# Designing a nanobody against a MYB3-like transcription factor

A surface that mixes acids, bases and hydrocarbon poses an awkward chemical problem. Covering its nonpolar side chains releases water favorably, but burying the neighboring charges is costly unless they find polar partners. The site considered here, on the plant transcription factor MYB3-like from Pentapetalae, presented such a mixture across helices and an adjoining loop.

Target sequence, possibly one domain of the protein: MRKPCCDKEGTNKGAWSKQEDQKLIDYIHLHGEGCWRSLPKAAGLHRCGKSCRLRWINYLRPDIKRGNFAPDEEDLIIKLHALLGNRWSLIAGRLPGRTDNEVKNYWNSHIRRKLINMGIDPNNHKLYQTSPLLPHKFML

Starting nanobody (VHH): EVQLVESGGGVVQPGGSLRLSCVASRIDFVVLRMAWYRQTPGNQRDWLATIGILGSARYADSVKGRFTVSRDNAKNTVYLQMNSLRPEDTALYYCRDMLDDYWGQGTLVTVSS

Backbone model:
């Protein structure tokens, strides 16, 4: 369990609610990204300024990409996975607007299957053997 | 030492076709985003086409519809199929590994009657 980032009484811990998200969005739309230290009280949020800034930057900004990964993003995920393995937070750190969970989920639901269909082992990024194979012997 | 070697350049008449190849060695080709560029004397290299790791291709407007990029992972090779060639396509053609920023030495294409 992580301690509160501002260590102030009355600050919420854990996941942000939709209501909290909307308060932050509405405040920033009206007033801009001014001072993060004073924002929580002004917006009626029981979060510290650092938590508000991280939530905005990583999840709520209008320019955060939602869903559809571009081919350039897919390439970077694959290249970084070849170098880093399953270190999703490090990989996502190189993808502006993407979270580690988003990258991990896209890897598991899309990229792995695409690599396998191309004859590439997604764990080590090498081609499987190029020789013809008896299909049922190798489909376990 | 990573090495990219282009081939397939030559002299061709307007309206003709050529297929360029770029073979990569000493690198894991399957995780490379590859691109083709060209350069005329006194100018910077112009981007022509990119092919991603998963096979998605993009093209500069000047070559879209005439050029096709493809890759063969088993041969560590990227190709540029050039159709409907024009005199203005005369240039030195390079392949590039965009993610690691390696370049080949180029292959010359001359389009003249």
């Amino acid at each position: 369990m992580r301690k509160p980032c501002c260590d102030k009484e009355g600050t919420n811990k854990g996941a942000w609610s939709k209501q909290e998200d909307q308060k932050l969005i509405d405040y920033i739309h009206l007033h801009g990204e001014g001072c993060w230290r004073s924002l929580p009280k002004a917006a009626g949020l029981h979060r510290c300024g650092k938590s508000c800034r991280l939530r905005w930057i990583n999840y709520l900004r209008p320019d955060i990409k939602r869903g559809n990964f571009a081919p350039d993003e897919e390439d970077l995920i694959i290249k970084l996975h070849a170098l880093l393995g399953n270190r999703w937070s490090l990989i996502a750190g190189r993808l502006p607007g993407r979270t580690d969970n988003e990258v991990k989920n896209y890897w598991n639901s899309h990229i792995r299957r695409k690599l396998i269909n191309m004859g590439i082992d997604p764990n080590n990024h090498k081609l499987y053997q190029t020789s013809p194979l008896l299909p049922h012997k190798f489909m376990l | 030492e990573v090495q990219l070697v282009e081939s397939g350049g030559g002299v061709v008449q307007p309206g003709g076709s050529l297929r360029l190849s770029c073979v990569a060695s000493r690198i894991d080709f399957v995780v490379l985003r590859m691109a083709w560029y060209r350069q005329t004397p006194g100018n910077q290299r112009d981007w022509l086409a990119t092919i991603g790791i998963l096979g998605s291709a993009r093209y500069a407007d000047s070559v879209k519809g005439r050029f096709t990029v493809s890759r063969d992972n088993a041969k560590n090779t990227v190709y540029l199929q050039m159709n409907s060639l024009r005199p203005e396509d005369t240039a030195l053609y390079y392949c590039r590994d965009m993610l690691d920023d390696y370049w080949g030495q180029g292959t010359l294409v001359t389009v003249s009657s």

All structures and binding outcomes below came from computation, and none was measured. Residues are numbered sequentially along each chain, without an antibody numbering scheme. Each mutant was made from, and compared with, the best design up to that point, called the reference.

## 1. G52Y

The CDR2 substitution G52Y was predicted to be harmful. Glycine had only grazed target D75, whereas tyrosine lay against target P71, D72 and D75. However, the nanobody shifted: although binder F29 reached target H125, binder V31 left target K79 and H125, and binder R58 lost its salt bridge to target D72. These losses may have outweighed the ring's new contacts.

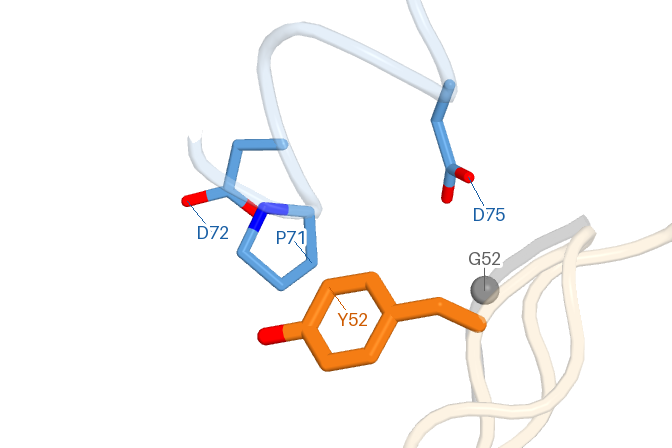
G52Y beside target P71, D72 and D75, with the old side chain gray, the new one orange and target residues blue. Here and below, any dashes link polar atoms that lie close in one sampled model; a bond that most other predictions lack is treated as absent in the text.

## 2. V30P

Predicted affinity fell sharply with V30P in CDR1. Like valine, proline rested on the nonpolar target residues I120 and L127. The differences lay around target K79, which gained a salt bridge to binder D28 but lost contact with binder V31 and came near the like charge of binder R26. The penalty may therefore have arisen in the surrounding loop.

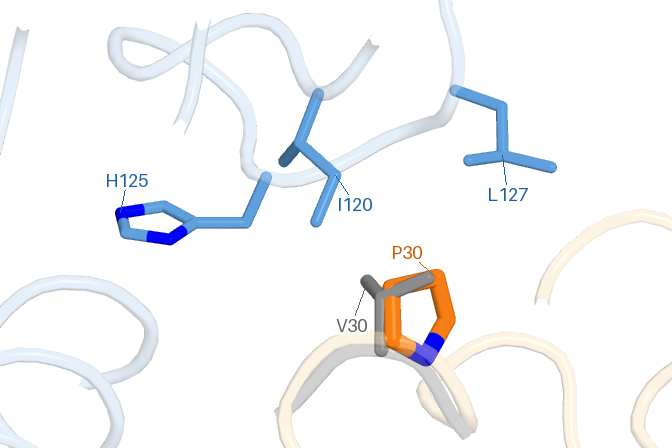
V30P with target I120, H125 and L127.

## 3. G52D

The calculation strongly disfavored G52D. No reliable binding arrangement emerged, so the new contacts were unknown. Because the glycine had sat at the edge of target D75, repulsion between carboxylates is a reasonable inference.

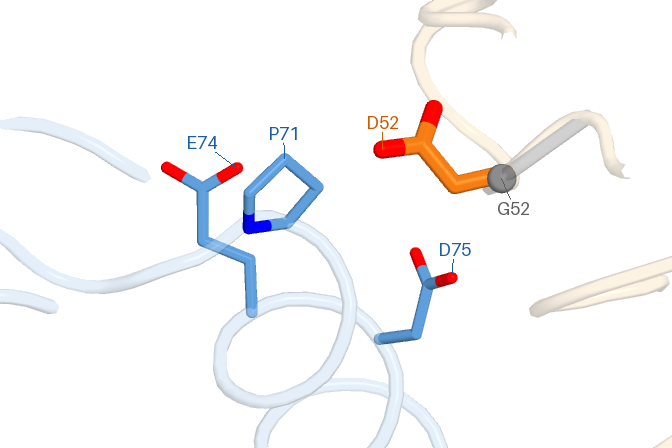
G52D, overlaid on the reference pose, near target P71, E74 and D75.

## 4. D28N

D28N in CDR1 was predicted to be helpful, and this mutant became the reference. Aspartate had scarcely reached target H125, whereas asparagine formed a hydrogen bond to its backbone. An amide is about the size of a carboxylate but can donate hydrogen bonds and is cheaper to remove from water, which plausibly suited this target loop.

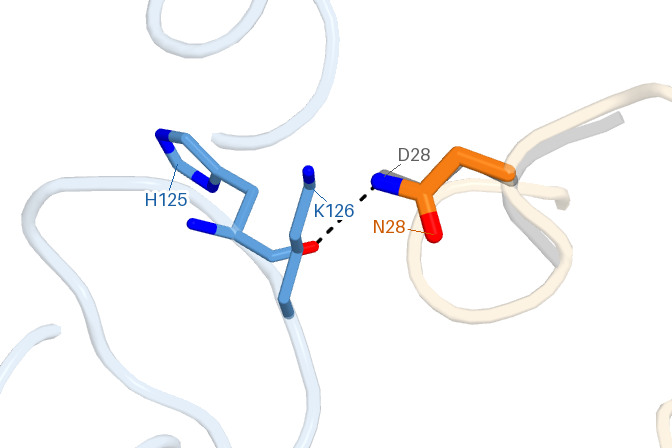
D28N beside target H125 and K126.

## 5. R58F, L99V and D100N

Combining R58F in CDR2 with L99V and D100N in CDR3 greatly lowered predicted affinity. In the reference, binder R58 only brushed target D72, while binder L99 lay against target K79 and binder D100 paired with that lysine's charge. The mutant could not be placed with confidence. Neutralizing the lysine's partner may have contributed, but the substitutions were not tested separately.

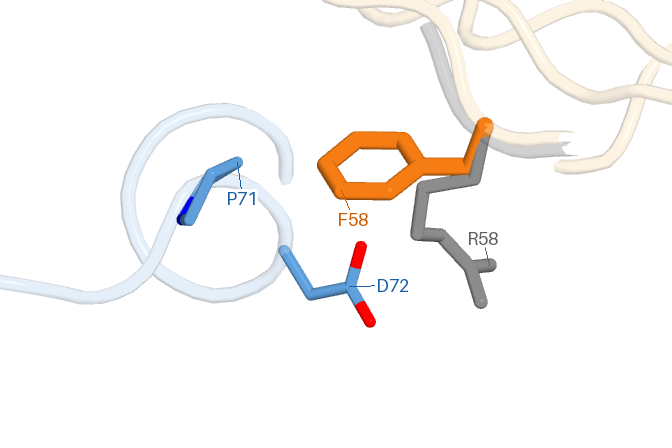
R58F, superimposed on the reference pose, with target P71 and D72.

## 6. L32N, G52R and S56M

L32N in CDR1, with G52R and S56M in CDR2, was predicted to be very harmful. The original residues had made only marginal contact with target K79, D75 and P71, respectively, and the mutant gave no dependable complex. Losing such slight contacts did not explain the outcome, though crowding or altered loop shape might.

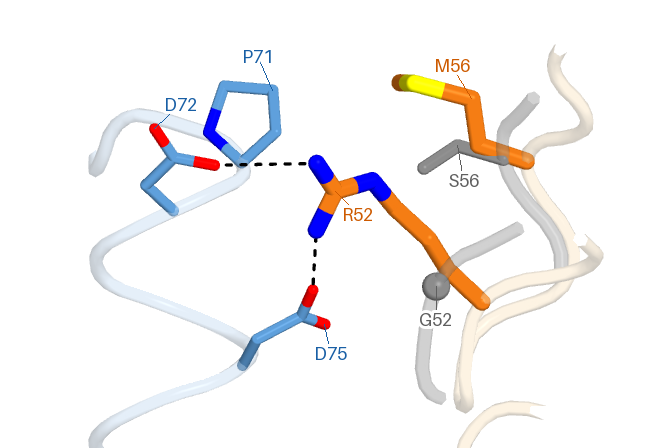
G52R and S56M near target P71, D72 and D75.

## 7. V31I, G52Y and M98E

The calculation favored V31I, G52Y and M98E together, and all three joined D28N in the new reference. In CDR1, isoleucine kept valine's contacts with target K79 and H125. Tyrosine, where glycine had offered almost nothing, covered target P71, D72 and D75 and hydrogen-bonded to D72. Binder position 98 in CDR3 had no persistent target contact before or after, and binder L54 lost a contact with target M118.

G52Y alone had been disfavored in mutant 1, where the pose moved and this hydrogen bond was absent. The surrounding sequence may now have accommodated the ring better, but no single substitution could be credited.

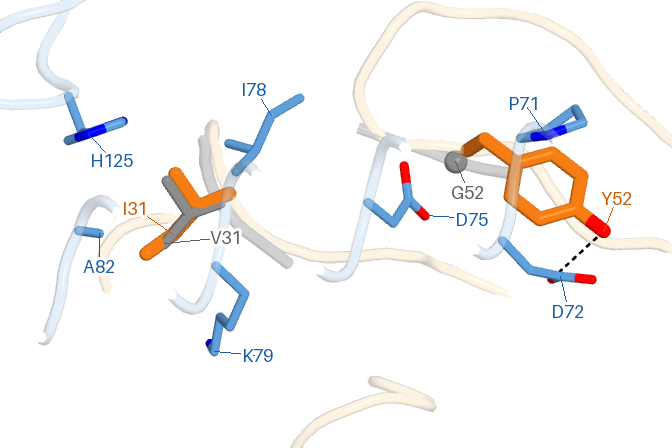
V31I and G52Y with target P71, D72, D75, I78, K79, A82 and H125.

## 8. N28S, I31V and L32P

Predicted affinity dropped steeply with the CDR1 substitutions N28S, I31V and L32P. None of these positions kept a steady contact: the hydrogen bond to target H125 disappeared, as did the packing against target K79 and H125. Binder V30 also left target L127, and binder R33 lost its hydrogen bond to the backbone of target D72. Valine had made contacts at binder position 31 before, so distortion of the loop by proline was a likelier, though unproven, cause.

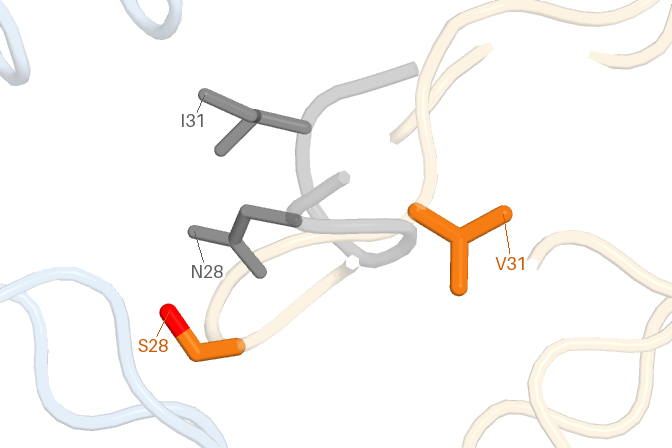
I31V and N28S, with the reference binder laid onto the mutant's pose.

## 9. Y52F, L54Y and L99M

The set Y52F, L54Y and L99M was heavily disfavored by the calculation. Phenylalanine preserved the ring's packing but lacked the hydroxyl that had bonded to target D72. Tyrosine at CDR2 position 54 kept target E74, I78 and K114 while exchanging L115 for M118, and methionine extended from target K79 to D75 and L76.

Meanwhile, binder I31 moved from target K79 to I78, and binder R33 lost its hydrogen bond and salt bridge to target D72. Wider packing apparently failed to compensate for leaving that acid with poorer polar partners.

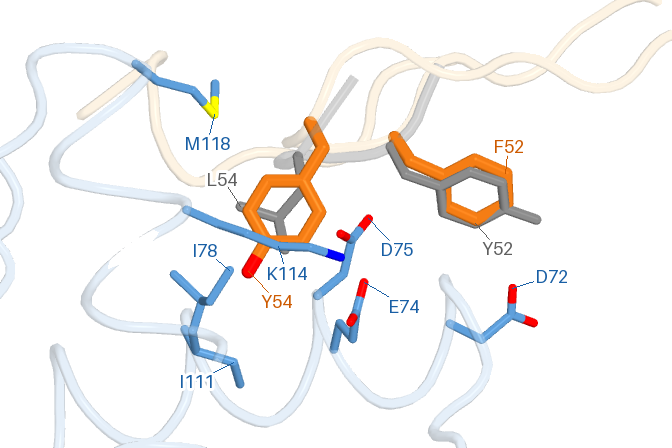
L54Y and Y52F among target D72, E74, D75, I78, I111, K114 and M118.

## 10. I53R, S56Y and L99E

A large fall in predicted affinity followed I53R, S56Y and L99E. In CDR2, binder I53 had nestled against target D75 and I78, bonding to D75 through its backbone, while binder S56 skimmed target P71. Binder L99 had leaned on target K79. The mutant had no trustworthy pose, so it is only an inference that charges were poor replacements for these aliphatic side chains.

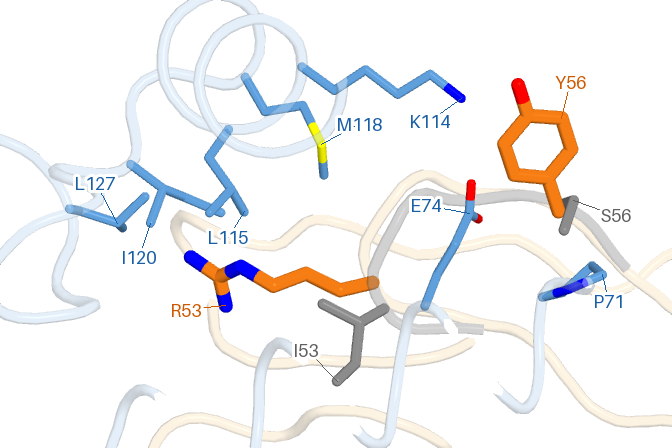
I53R and S56Y, placed on the reference pose, with target P71, E74, K114, L115, M118, I120 and L127.

## 11. I31R, L32I and R33L

The CDR1 combination I31R, L32I and R33L was predicted to be severely harmful. No convincing complex was obtained. Arginine put a positive charge where isoleucine had met target K79 and H125, and leucine could not reproduce the salt bridges from binder R33 to target D72 and D75. Either change might have mattered, as might the altered branching at binder position 32, which had hardly touched the target.

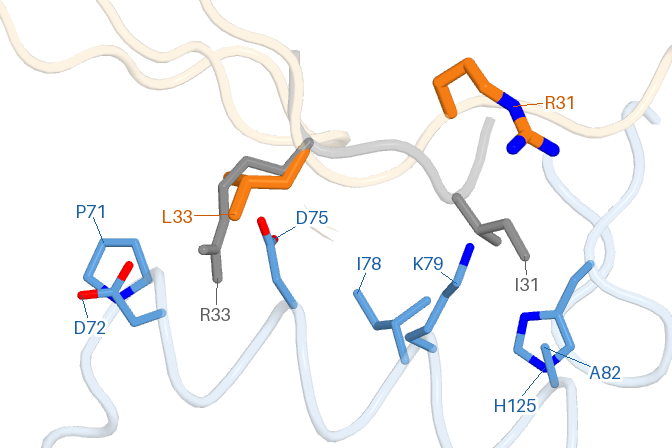
R33L and I31R, overlaid on the reference pose, with target P71, D72, D75, I78, K79, A82 and H125.

## 12. V30P, L32S and A57K

V30P, L32S and A57K together were predicted to be harmless, leaving the reference unchanged. Proline retained valine's contacts with target I120 and L127, serine gave up a glancing contact with target K79, and CDR2 position 57 remained without a steady partner. Binder I31, I53 and S56 gained contacts with target I78, K79 and P71, respectively.

Unlike in mutant 2, no close approach of binder R26 to target K79 appeared. The cost of V30P thus seemed to depend on its sequence context.

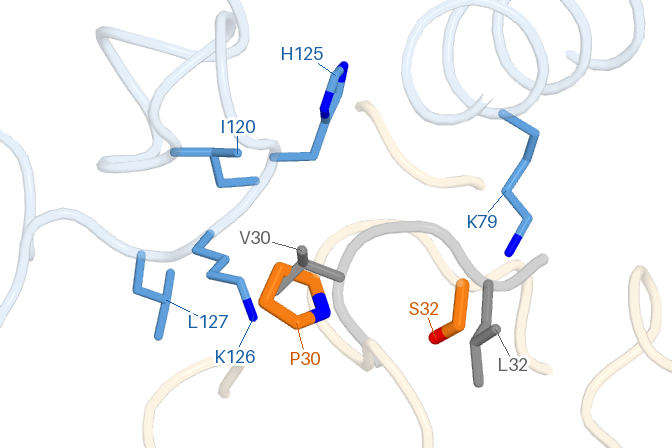
V30P and L32S with target K79, I120, H125, K126 and L127.

## 13. L32P

On its own, L32P was strongly disfavored by the calculation. Leucine's faint contact with target K79 vanished and the nanobody shifted. Binder N28 lost its hydrogen bond to target H125, and binder I31 separated from target K79 and H125. Proline restricts backbone rotation and lacks an amide hydrogen, so it probably misplaced its CDR1 neighbors, as suspected in mutant 8.

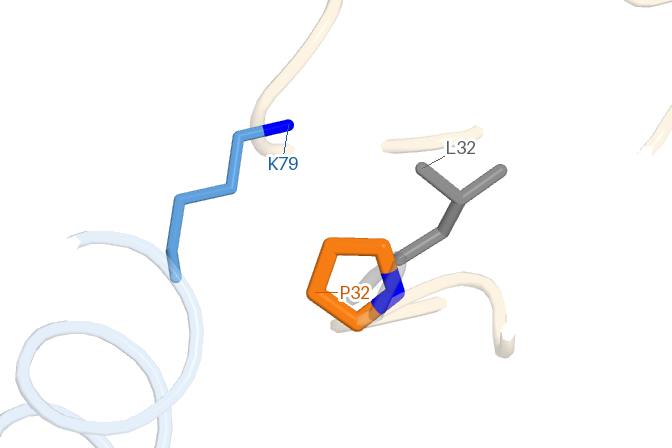
L32P near target K79.

## 14. L99I

Predicted affinity held roughly level with L99I in CDR3, which was not adopted. Isoleucine lay against target K79 as leucine had. Binder I31 gained contact with target I78, while target D72 lost its salt bridge to binder R33 and its hydrogen bond to binder Y52. That tolerance suggests that the losses at target D72 may not fully explain mutant 9.

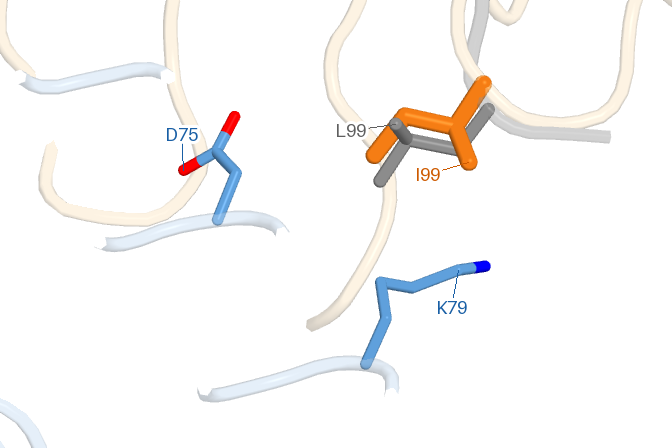
L99I beside target D75 and K79.

## 15. R33T

R33T was predicted to be harmless, and the reference kept its arginine. That side chain had formed salt bridges with target D72 and D75 and bonded to the backbone of D72. Threonine instead touched and hydrogen-bonded to target D75, while binder I31 picked up target I78. A small hydrogen-bond donor apparently sufficed, perhaps because salt bridges spend much of their attraction on shedding water.

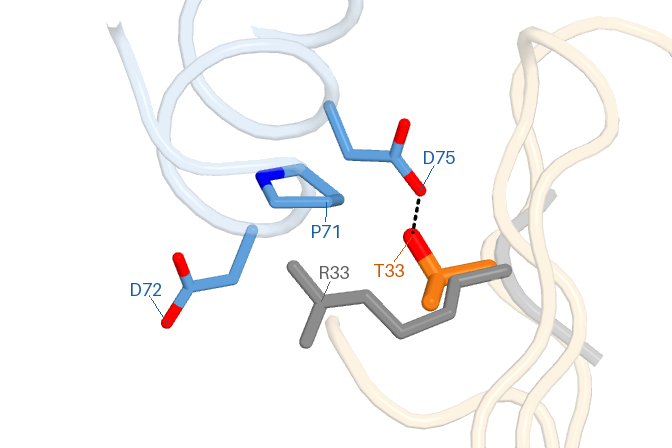
R33T with target P71, D72 and D75.

## 16. L32A

The calculation was indifferent to L32A, which was not carried forward. Alanine lost leucine's slight contact with target K79, and binder I31 again reached target I78. Since most of the leucine side chain was dispensable, proline's penalty here most likely came from the backbone.

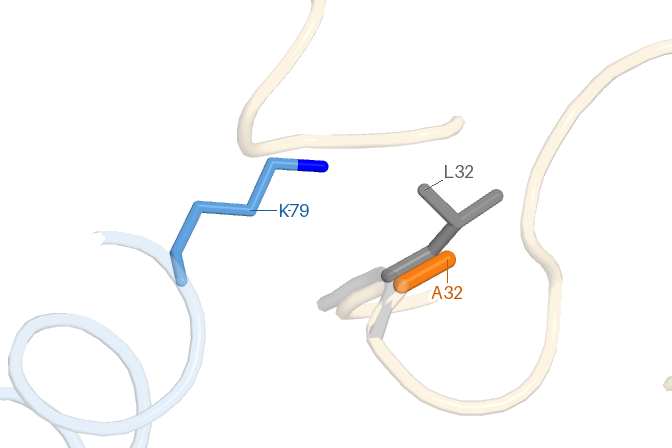
L32A near target K79.

## What this target wants from a binder

The best design overall was mutant 7, carrying D28N, V31I, G52Y and M98E. Its predicted binding was far better than that of the starting nanobody, and its interface was modelled with confidence.

Final sequence: EVQLVESGGGVVQPGGSLRLSCVASRINFVILRMAWYRQTPGNQRDWLATIYILGSARYADSVKGRFTVSRDNAKNTVYLQMNSLRPEDTALYYCRDELDDYWGQGTLVTVSS

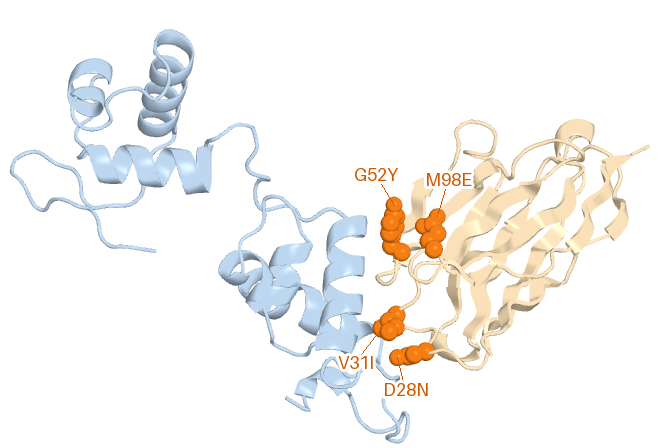
The final complex, with the target pale blue, the binder pale orange and side chains that differ from the start as orange spheres.

At the target's loop, the predictions favored a neutral amide at binder position 28 for the backbone of target H125, the only gain traced to a single substitution. Compact nonpolar side chains at binder positions 30 and 31 covered target I120, L127, H125 and K79.

Along the helices, the preferred model met target D72 and D75 with hydrogen-bond donors: binder R33 (threonine served about equally), the backbone of binder I53, and binder Y52, which was favored only alongside other substitutions. Aliphatic binder residues I53 and L54 covered the patch around target I78 and L115. Target K79 was met by leucine or isoleucine at binder position 99 and an acid at 100. Binder positions 53, 54 and 100 were never varied alone, so their preferences remained tentative.

The predictions argued most clearly against aspartate at binder position 52 and proline at 32, and also disfavored combinations that put charges at 31, 53 or 99. Overall, they favored polar partners for the target's charges, hydrocarbon over its nonpolar patches, and a CDR1 backbone able to hold both in place.